# Tuning a minibinder against Mycobacterium tuberculosis MT0505

The target is the uncharacterized protein MT0505 from Mycobacterium tuberculosis.

Target sequence: MTSSLPTVQRVIQNALEVSQLKYSQHPRPGGAPPALIVELPGERKLKINTILSVGEHSVRVEAFVCRKPDENREDVYRFLLRRNRRLYGVAYTLDNVGDIYLVGQMALSAVDADEVDRVLGQVLEVVDSDFNALLELGFRSSIQREWQWRLSRGESLQNLQAFAHLRPTTMQSAQRDEKELGG

Starting binder sequence: MKTPEELYREAQLAKFEILKKAKSEKIKFELFEFFLSFLLNTGNSDVSEEVVENFVKKLKEILKQ

In silico complex, binder last:
Amino acid sequence: MTSSLPTVQRVIQNALEVSQLKYSQHPRPGGAPPALIVELPGERKLKINTILSVGEHSVRVEAFVCRKPDENREDVYRFLLRRNRRLYGVAYTLDNVGDIYLVGQMALSAVDADEVDRVLGQVLEVVDSDFNALLELGFRSSIQREWQWRLSRGESLQNLQAFAHLRPTTMQSAQRDEKELGG
Amino acid sequence: MKTPEELYREAQLAKFEILKKAKSEKIKFELFEFFLSFLLNTGNSDVSEEVVENFVKKLKEILKQ
């Protein structure tokens, strides 16, 4: 008996519910099963939005990682390519505007609760563990402004310790924040 | 017309102004995490003055809980 697309959809929904993952359904055109948008709770990236879309040949997995990096894109892309070597069934990629996704597919015949859990577990672990590295490489100026502001006000530095390499050795008190980014 | 880079910087600066008013470390941490989520999750093609205004409104809601 070949599994129908509605049957595969229900298997995924049941797996999400057993794992107590928050998800929503979003209608798709053409009679396709609704997209399942799952919020994966990370420690560093608190919400990792992952879309599961049942298609005619596979279930597509798409997790939004972050928007197009502001800077150091060569270093960011090198990091992503090297991380891809250790991934299974998913890979970091860019969309047509440069936003970073983790994308993969599950064969329809492979879909069961264990495979759904394995795929989402990998997405969660990978994206959450790489979150700070992506901030440090691709959004460096924004993190440097956080350091500058907190040091200038005597604010807690506790949640910036993951970015200690970006701590300024002297404060940039002479420059206006709005002009610091220069492009 | 503002570029996405200008809009994200404006969002961060607005967050700093709101952070000055926060009275607890819990609220300051929540404001920071909400900004990081905004910074990384709002795509360049989606960010606009309206989106930044909504972001600032949500920061103010976090501030006043």

Nothing here comes from a binding experiment: every structure and outcome is a computed prediction.

## 1. Alanine in place of Leu40

The starting binder, our first template, has no reliable placement on the target, so its contacts are unknown. What does alanine in place of Leu40, in its second helix, do?

The variant ranks lower and also lacks a dependable position. Alanine favors helices, but that may not make up for the lost hydrophobic surface.

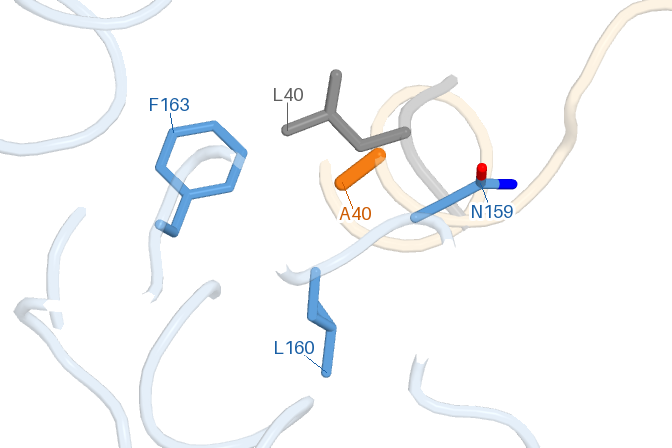
Alanine (orange) in place of Leu40 (gray), with the old binder overlaid on the new pose and target Asn159, Leu160 and Phe163 in blue. Throughout, dashed lines are the polar contacts of just the one model drawn; some don't hold up in repeat predictions, and the text doesn't count them.

## 2. Glutamate in place of Asn41

The next residue along the binder's helix has no known partner either. Does glutamate in place of Asn41 help?

The predicted effect is negative. The mutation adds length and a negative charge, but no trustworthy contacts show which matters.

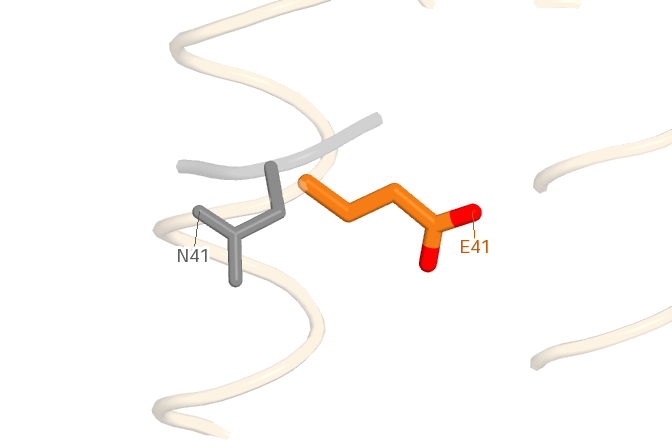
Glutamate in place of Asn41, with the old binder overlaid on the new pose and no target residue near enough to draw.

## 3. Tyrosine in place of Leu40

Would tyrosine in place of Leu40, whose contacts are undefined, suit the binder?

It probably ranks lower, and its placement stays uncertain. Neither a small nor an aromatic side chain seems to improve on leucine in this template.

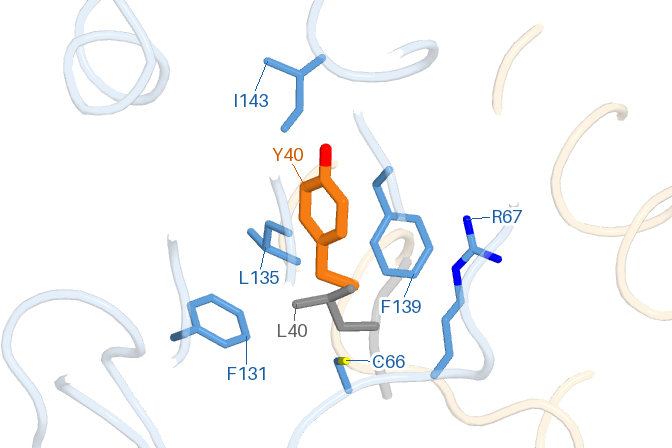
Tyrosine in place of Leu40, with target Cys66, Arg67, Phe131, Leu135 and Phe139.

## 4. Aspartate in place of Tyr8

In the binder's first helix, Tyr8 has no assignable contacts. What follows from aspartate in its place?

The result is a predicted loss, with no clear binding mode. Giving up an aromatic ring for a poor helix former may be responsible.

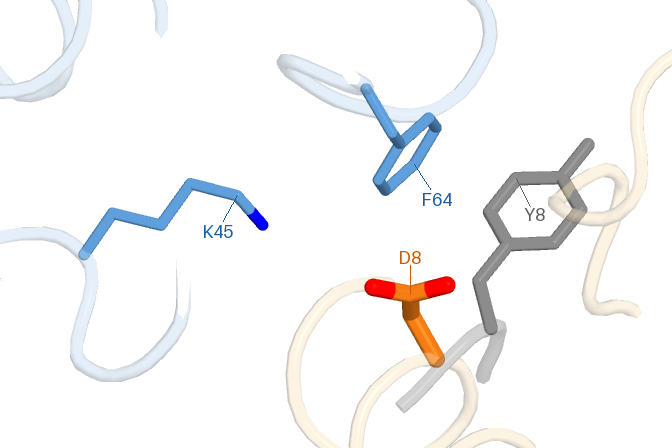
Aspartate in place of Tyr8, with target Lys45 and Phe64 and the old binder overlaid on the new pose.

## 5. Valine in place of Arg9

How does valine in place of Arg9, another first-helix residue without established partners, fare?

It is predicted to be deleterious. The interface remains unresolved, though removing a charge and putting a beta-branched residue in a helix are both plausible costs.

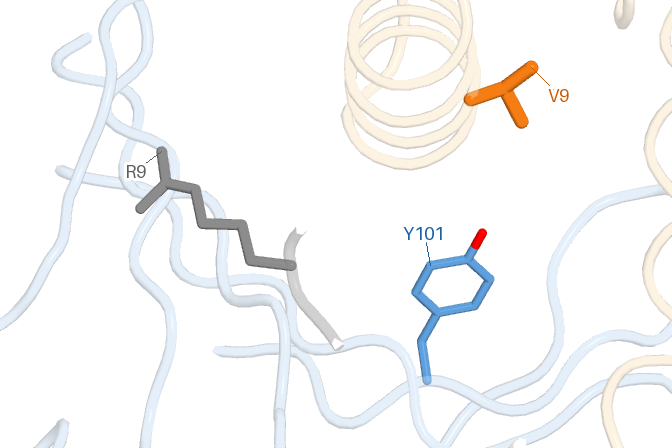
Valine in place of Arg9, with target Tyr101 and the old binder overlaid on the new pose.

## 6. Tyrosine in place of Leu39

What Leu39 touches from the binder's second helix is unclear. Is tyrosine in its place useful?

The mutation is predicted to destabilize the complex. The larger ring may be harder to accommodate, but the model is too uncertain to confirm that.

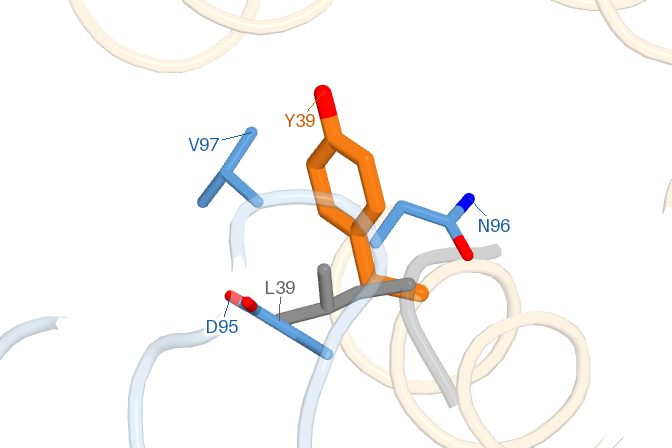
Tyrosine in place of Leu39, with target Asp95, Asn96 and Val97 and the old binder overlaid on the new pose.

## 7. Glutamate in place of Leu13 and tryptophan in place of Phe16

Neither of these first-helix binder positions has defined contacts. What happens with glutamate in place of Leu13 and tryptophan in place of Phe16?

The pair is predicted to be neutral and is not kept. No reliable interface emerges, and the mutations could be individually harmless or could offset each other.

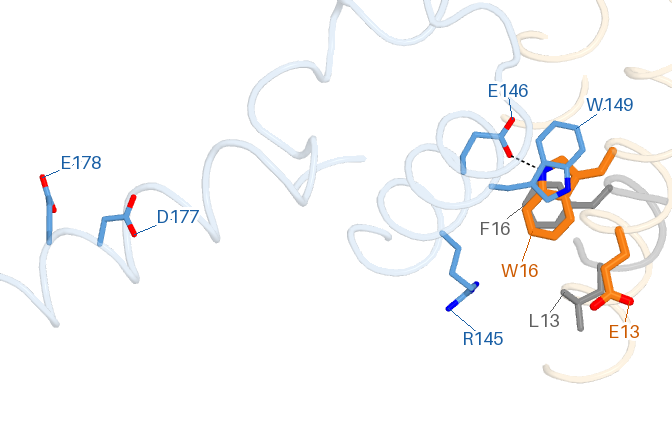
Glutamate in place of Leu13 and tryptophan in place of Phe16, with target Arg145, Glu146, Trp149, Asp177 and Glu178.

## 8. Tryptophan in place of Phe32

The partners of Phe32, in the binder's second helix, are likewise unknown. Does tryptophan in its place pay off?

This variant ranks lower. Its contacts cannot be trusted, so a poor fit of the bulkier ring is only a guess.

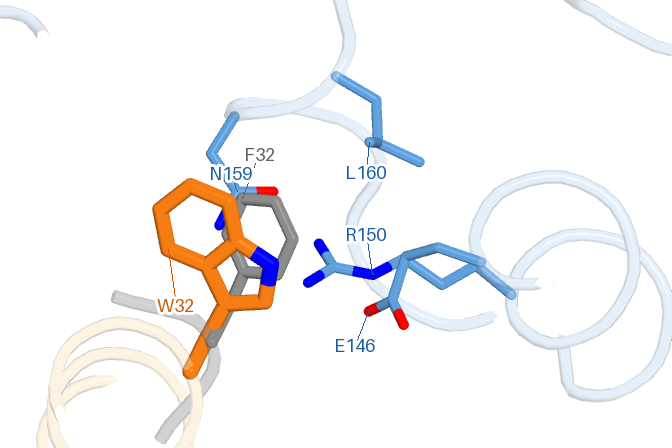
Tryptophan in place of Phe32, with target Glu146, Arg150, Asn159 and Leu160.

## 9. Lysine in place of Arg9

With the contacts of binder Arg9 still unassigned, what about lysine in its place?

The predicted effect is probably negative, and the docking remains ambiguous. Taken with valine, this hints that arginine's reach or guanidinium group matters beyond its charge.

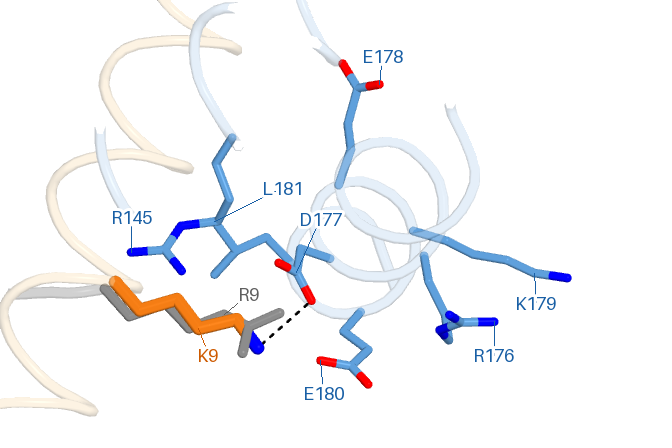
Lysine in place of Arg9, with target Arg145 and the stretch from Arg176 to Leu181.

## 10. Lysine in place of Asn44

Asn44 lies in the loop after the binder's second helix, with no identifiable partner. How does lysine in its place compare?

It brings a predicted loss. Positive charge may be unwelcome here, although no firm contacts explain the result.

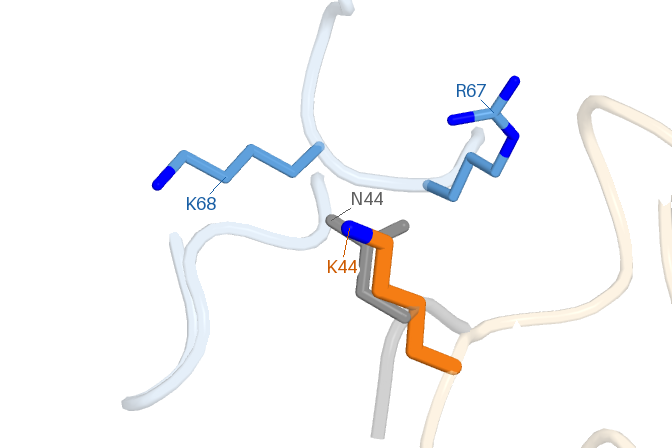
Lysine in place of Asn44, with target Arg67 and Lys68.

## 11. Arginine in place of Gly43

In the same loop, Gly43 has neither a side chain nor known contacts. What does arginine in its place do?

The predicted gain is large, and this variant becomes the template. The binder now has a well-defined position, with Arg43 lying against target Phe64 and Asp99, forming a salt bridge to Asp99 and hydrogen bonding to Tyr101. Arginine probably anchors the loop to these target strands by combining a long packing surface with a charged, hydrogen-donating tip.

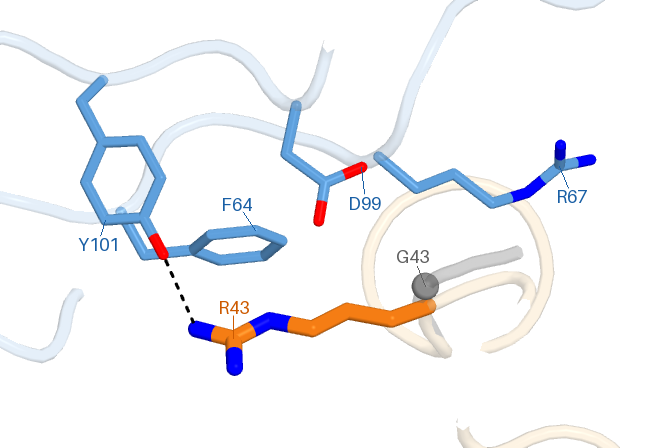
Arginine in place of Gly43, with target Phe64, Arg67, Asp99 and Tyr101.

## 12. Asparagine in place of Lys15 and glutamate in place of Leu39

Binder Lys15, in the first helix, forms a salt bridge with target Glu146 and sits near the like-charged Arg150. Binder Leu39 rests against target Phe139 and Ser142, with a backbone hydrogen bond to Arg67. What comes of asparagine in place of Lys15 together with glutamate in place of Leu39?

The pair is predicted to destabilize the complex severely and is dropped. The binder no longer has a reliable placement. Losing the salt bridge or pushing a charge against a hydrophobic ring could be responsible, but this variant cannot separate the two.

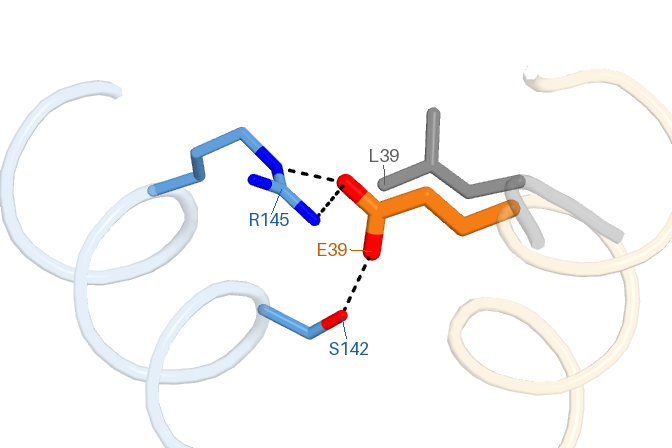
Glutamate in place of Leu39, with target Ser142 and Arg145 and the old binder overlaid on the new pose.

## 13. Leucine in place of Glu33 and alanine in place of Leu40

On the binder's second helix, Glu33 makes no consistent target contact. Binder Leu40 nestles among target Cys66, Phe131, Leu135 and Phe139, and its backbone hydrogen bonds to that of Arg67. How do leucine in place of Glu33 and alanine in place of Leu40 fare together?

The variant ranks higher, and both mutations enter the template. Leu33 meets target Leu46, while Ala40 keeps the backbone bond and packs only against target Phe131.

The new hydrophobic contact may outweigh the lost packing, or alanine may let the helix settle differently. Alanine alone ranks lower in variant 1, but that template lacks Arg43, so neither mutation can take sole credit here.

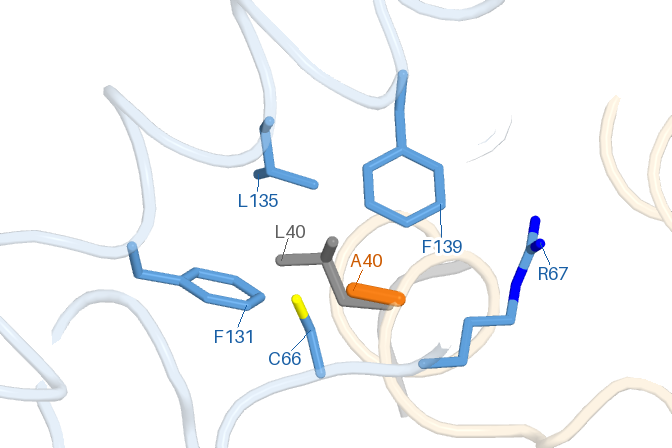
Alanine in place of Leu40, with target Cys66, Arg67, Phe131, Leu135 and Phe139.

## 14. Aspartate in place of Asn44

Binder Asn44 now hydrogen bonds to target Arg67. Does aspartate in its place make a difference?

The mutation is predicted to be neutral, so asparagine stays. Asp44 forms a salt bridge with target Arg67, and binder Arg9 gains packing and a hydrogen bond at target Gly183. The cost of stripping water from the charged groups may cancel the benefit of pairing them.

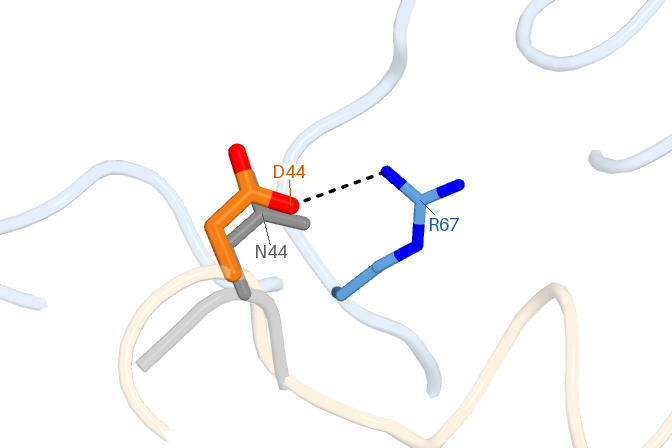
Aspartate in place of Asn44, with target Arg67.

## 15. Histidine in place of Phe35

Phe35, in the binder's second helix, only grazes target Glu146. What is the effect of histidine in its place?

It causes a large predicted loss. His35 has no persistent target contact. Binder Gln12 loses its hydrogen bonds to target Arg145 and Glu146, binder Lys15 is no longer near target Arg150, and binder Thr42 gains a backbone hydrogen bond to target Arg67.

The ring's own target contact hardly explains so large an effect. Phenylalanine may instead support the packing between the binder's helices, a role that the more polar histidine would fill poorly.

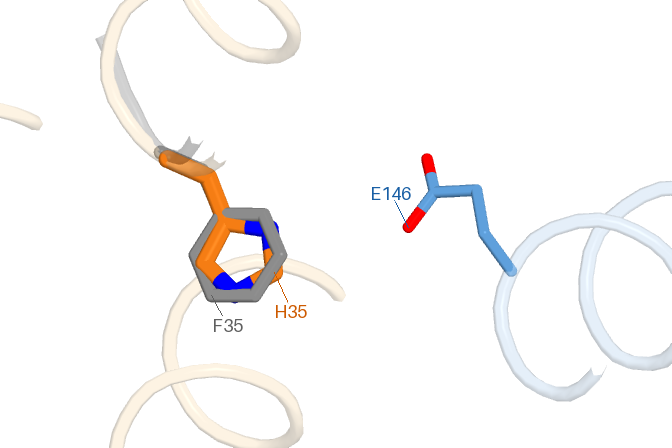
Histidine in place of Phe35, with target Glu146.

## 16. Glutamine in place of Glu25

Near the start of the binder's second helix, Glu25 hydrogen bonds to Ser156 in a target loop. How does glutamine in its place, similar in shape but uncharged, perform?

It probably ranks lower and is not kept. The hydrogen bond survives, while binder Arg43 trades its bond to target Tyr101 for a salt bridge with Asp95, and binder Lys15 moves clear of target Arg150. The negative charge may be useful, but these distant shifts give no clear explanation.

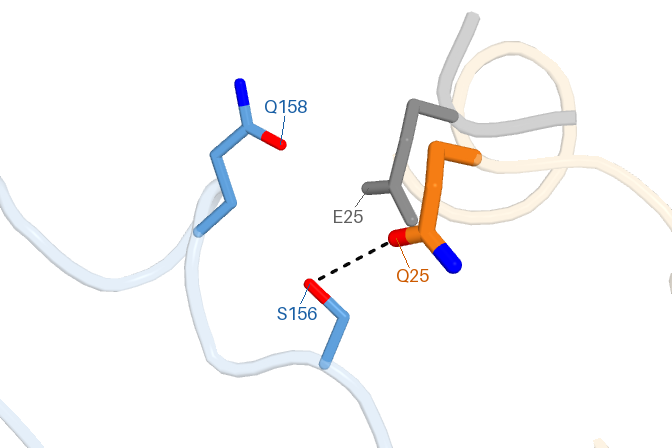
Glutamine in place of Glu25, with target Ser156 and Gln158.

## 17. Phenylalanine in place of Leu19

Leu19, in the binder's first helix, leans on target Trp149. What does phenylalanine in its place bring?

The mutation is predicted to stabilize the complex and joins the template. Phe19 still touches target Trp149 and also reaches Arg150 and Glu155, although binder Lys20 stops packing against target Arg153. The broad ring probably covers the tryptophan and the nonpolar stems of its charged neighbors more fully than leucine does.

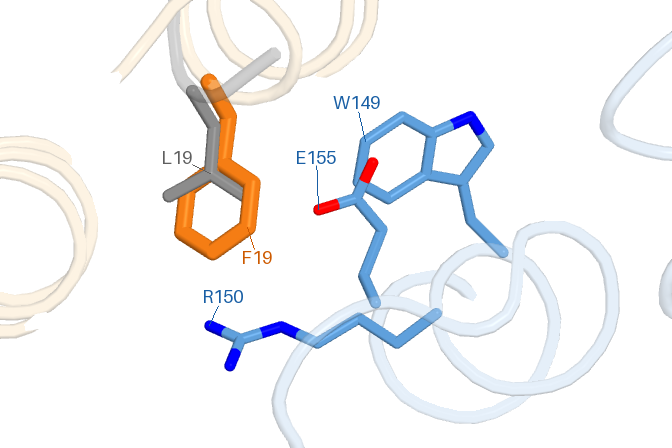
Phenylalanine in place of Leu19, with target Trp149, Arg150 and Glu155.

## 18. Aspartate in place of Asn41

Binder Asn41 hydrogen bonds to target Lys45 and lies against Phe64. Does aspartate in its place change the ranking?

The variant ranks about the same, and the template is unchanged. Asp41 keeps the packing and forms a salt bridge with target Lys45. Binder Arg43 gains a salt bridge to target Asp95, and binder Lys15 is no longer close to target Arg150. As at binder position 44, a neutral hydrogen bond seems to serve as well as a charge pair.

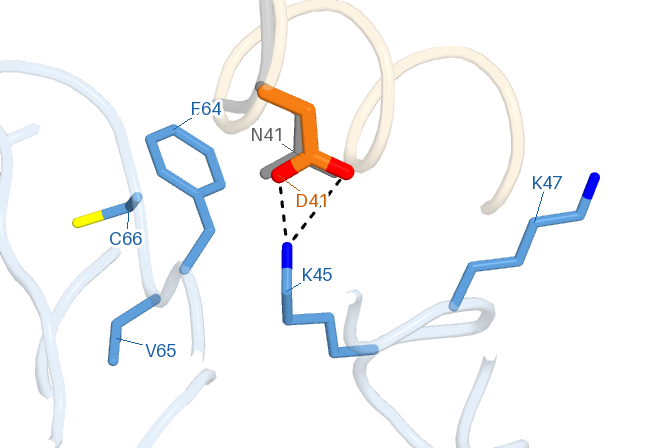
Aspartate in place of Asn41, with target Lys45, Lys47, Phe64, Val65 and Cys66.

## What MT0505 wants from a binder

The best design is variant 17, which ranks far higher than the start and has a confidently modelled interface. It carries phenylalanine in place of Leu19, leucine in place of Glu33, alanine in place of Leu40 and arginine in place of Gly43.

Final binder sequence: MKTPEELYREAQLAKFEIFKKAKSEKIKFELFLFFLSFLANTRNSDVSEEVVENFVKKLKEILKQ

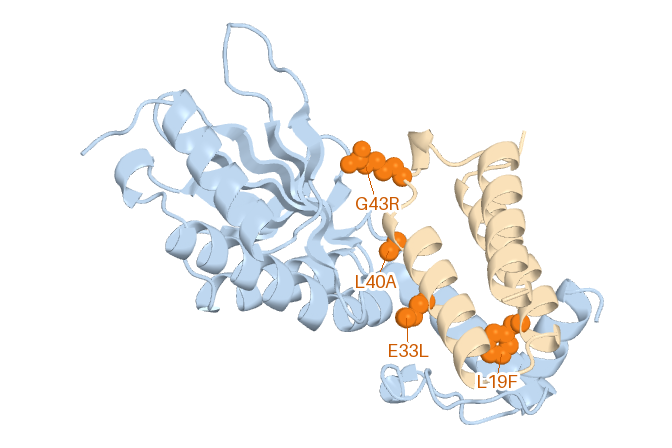
The final complex, with the target pale blue, the binder pale orange and side chains that differ from the start as orange spheres.

The predictions most clearly favor arginine at binder position 43, facing target Phe64, Asp99 and Tyr101. They also favor an aromatic ring at position 19, which joins binder Phe16 against target Trp149. Nearby, binder Gln12 and Lys15 supply polar partners for target Glu146.

Along the second helix, the favored surface is mostly hydrophobic. Binder Phe32 and Leu36 meet target Phe163, binder Leu33 meets target Leu46, and binder Leu39 meets target Phe139. Alanine at position 40 is supported only alongside Leu33. Target Arg67 is held by binder Tyr8, Asn44 and the backbone at positions 39 and 40. Neutral amides suffice at binder positions 41 and 44, where salt bridges bring no predicted gain.

The predictions argue against asparagine at binder position 15 combined with glutamate at 39 and, less firmly, against removing the charge at 25. Bulkier rings at 32 and 39 are disfavored too, though only tested in the poorly placed starting binder. Finally, they favor keeping phenylalanine over histidine at 35, even though it scarcely reaches the target.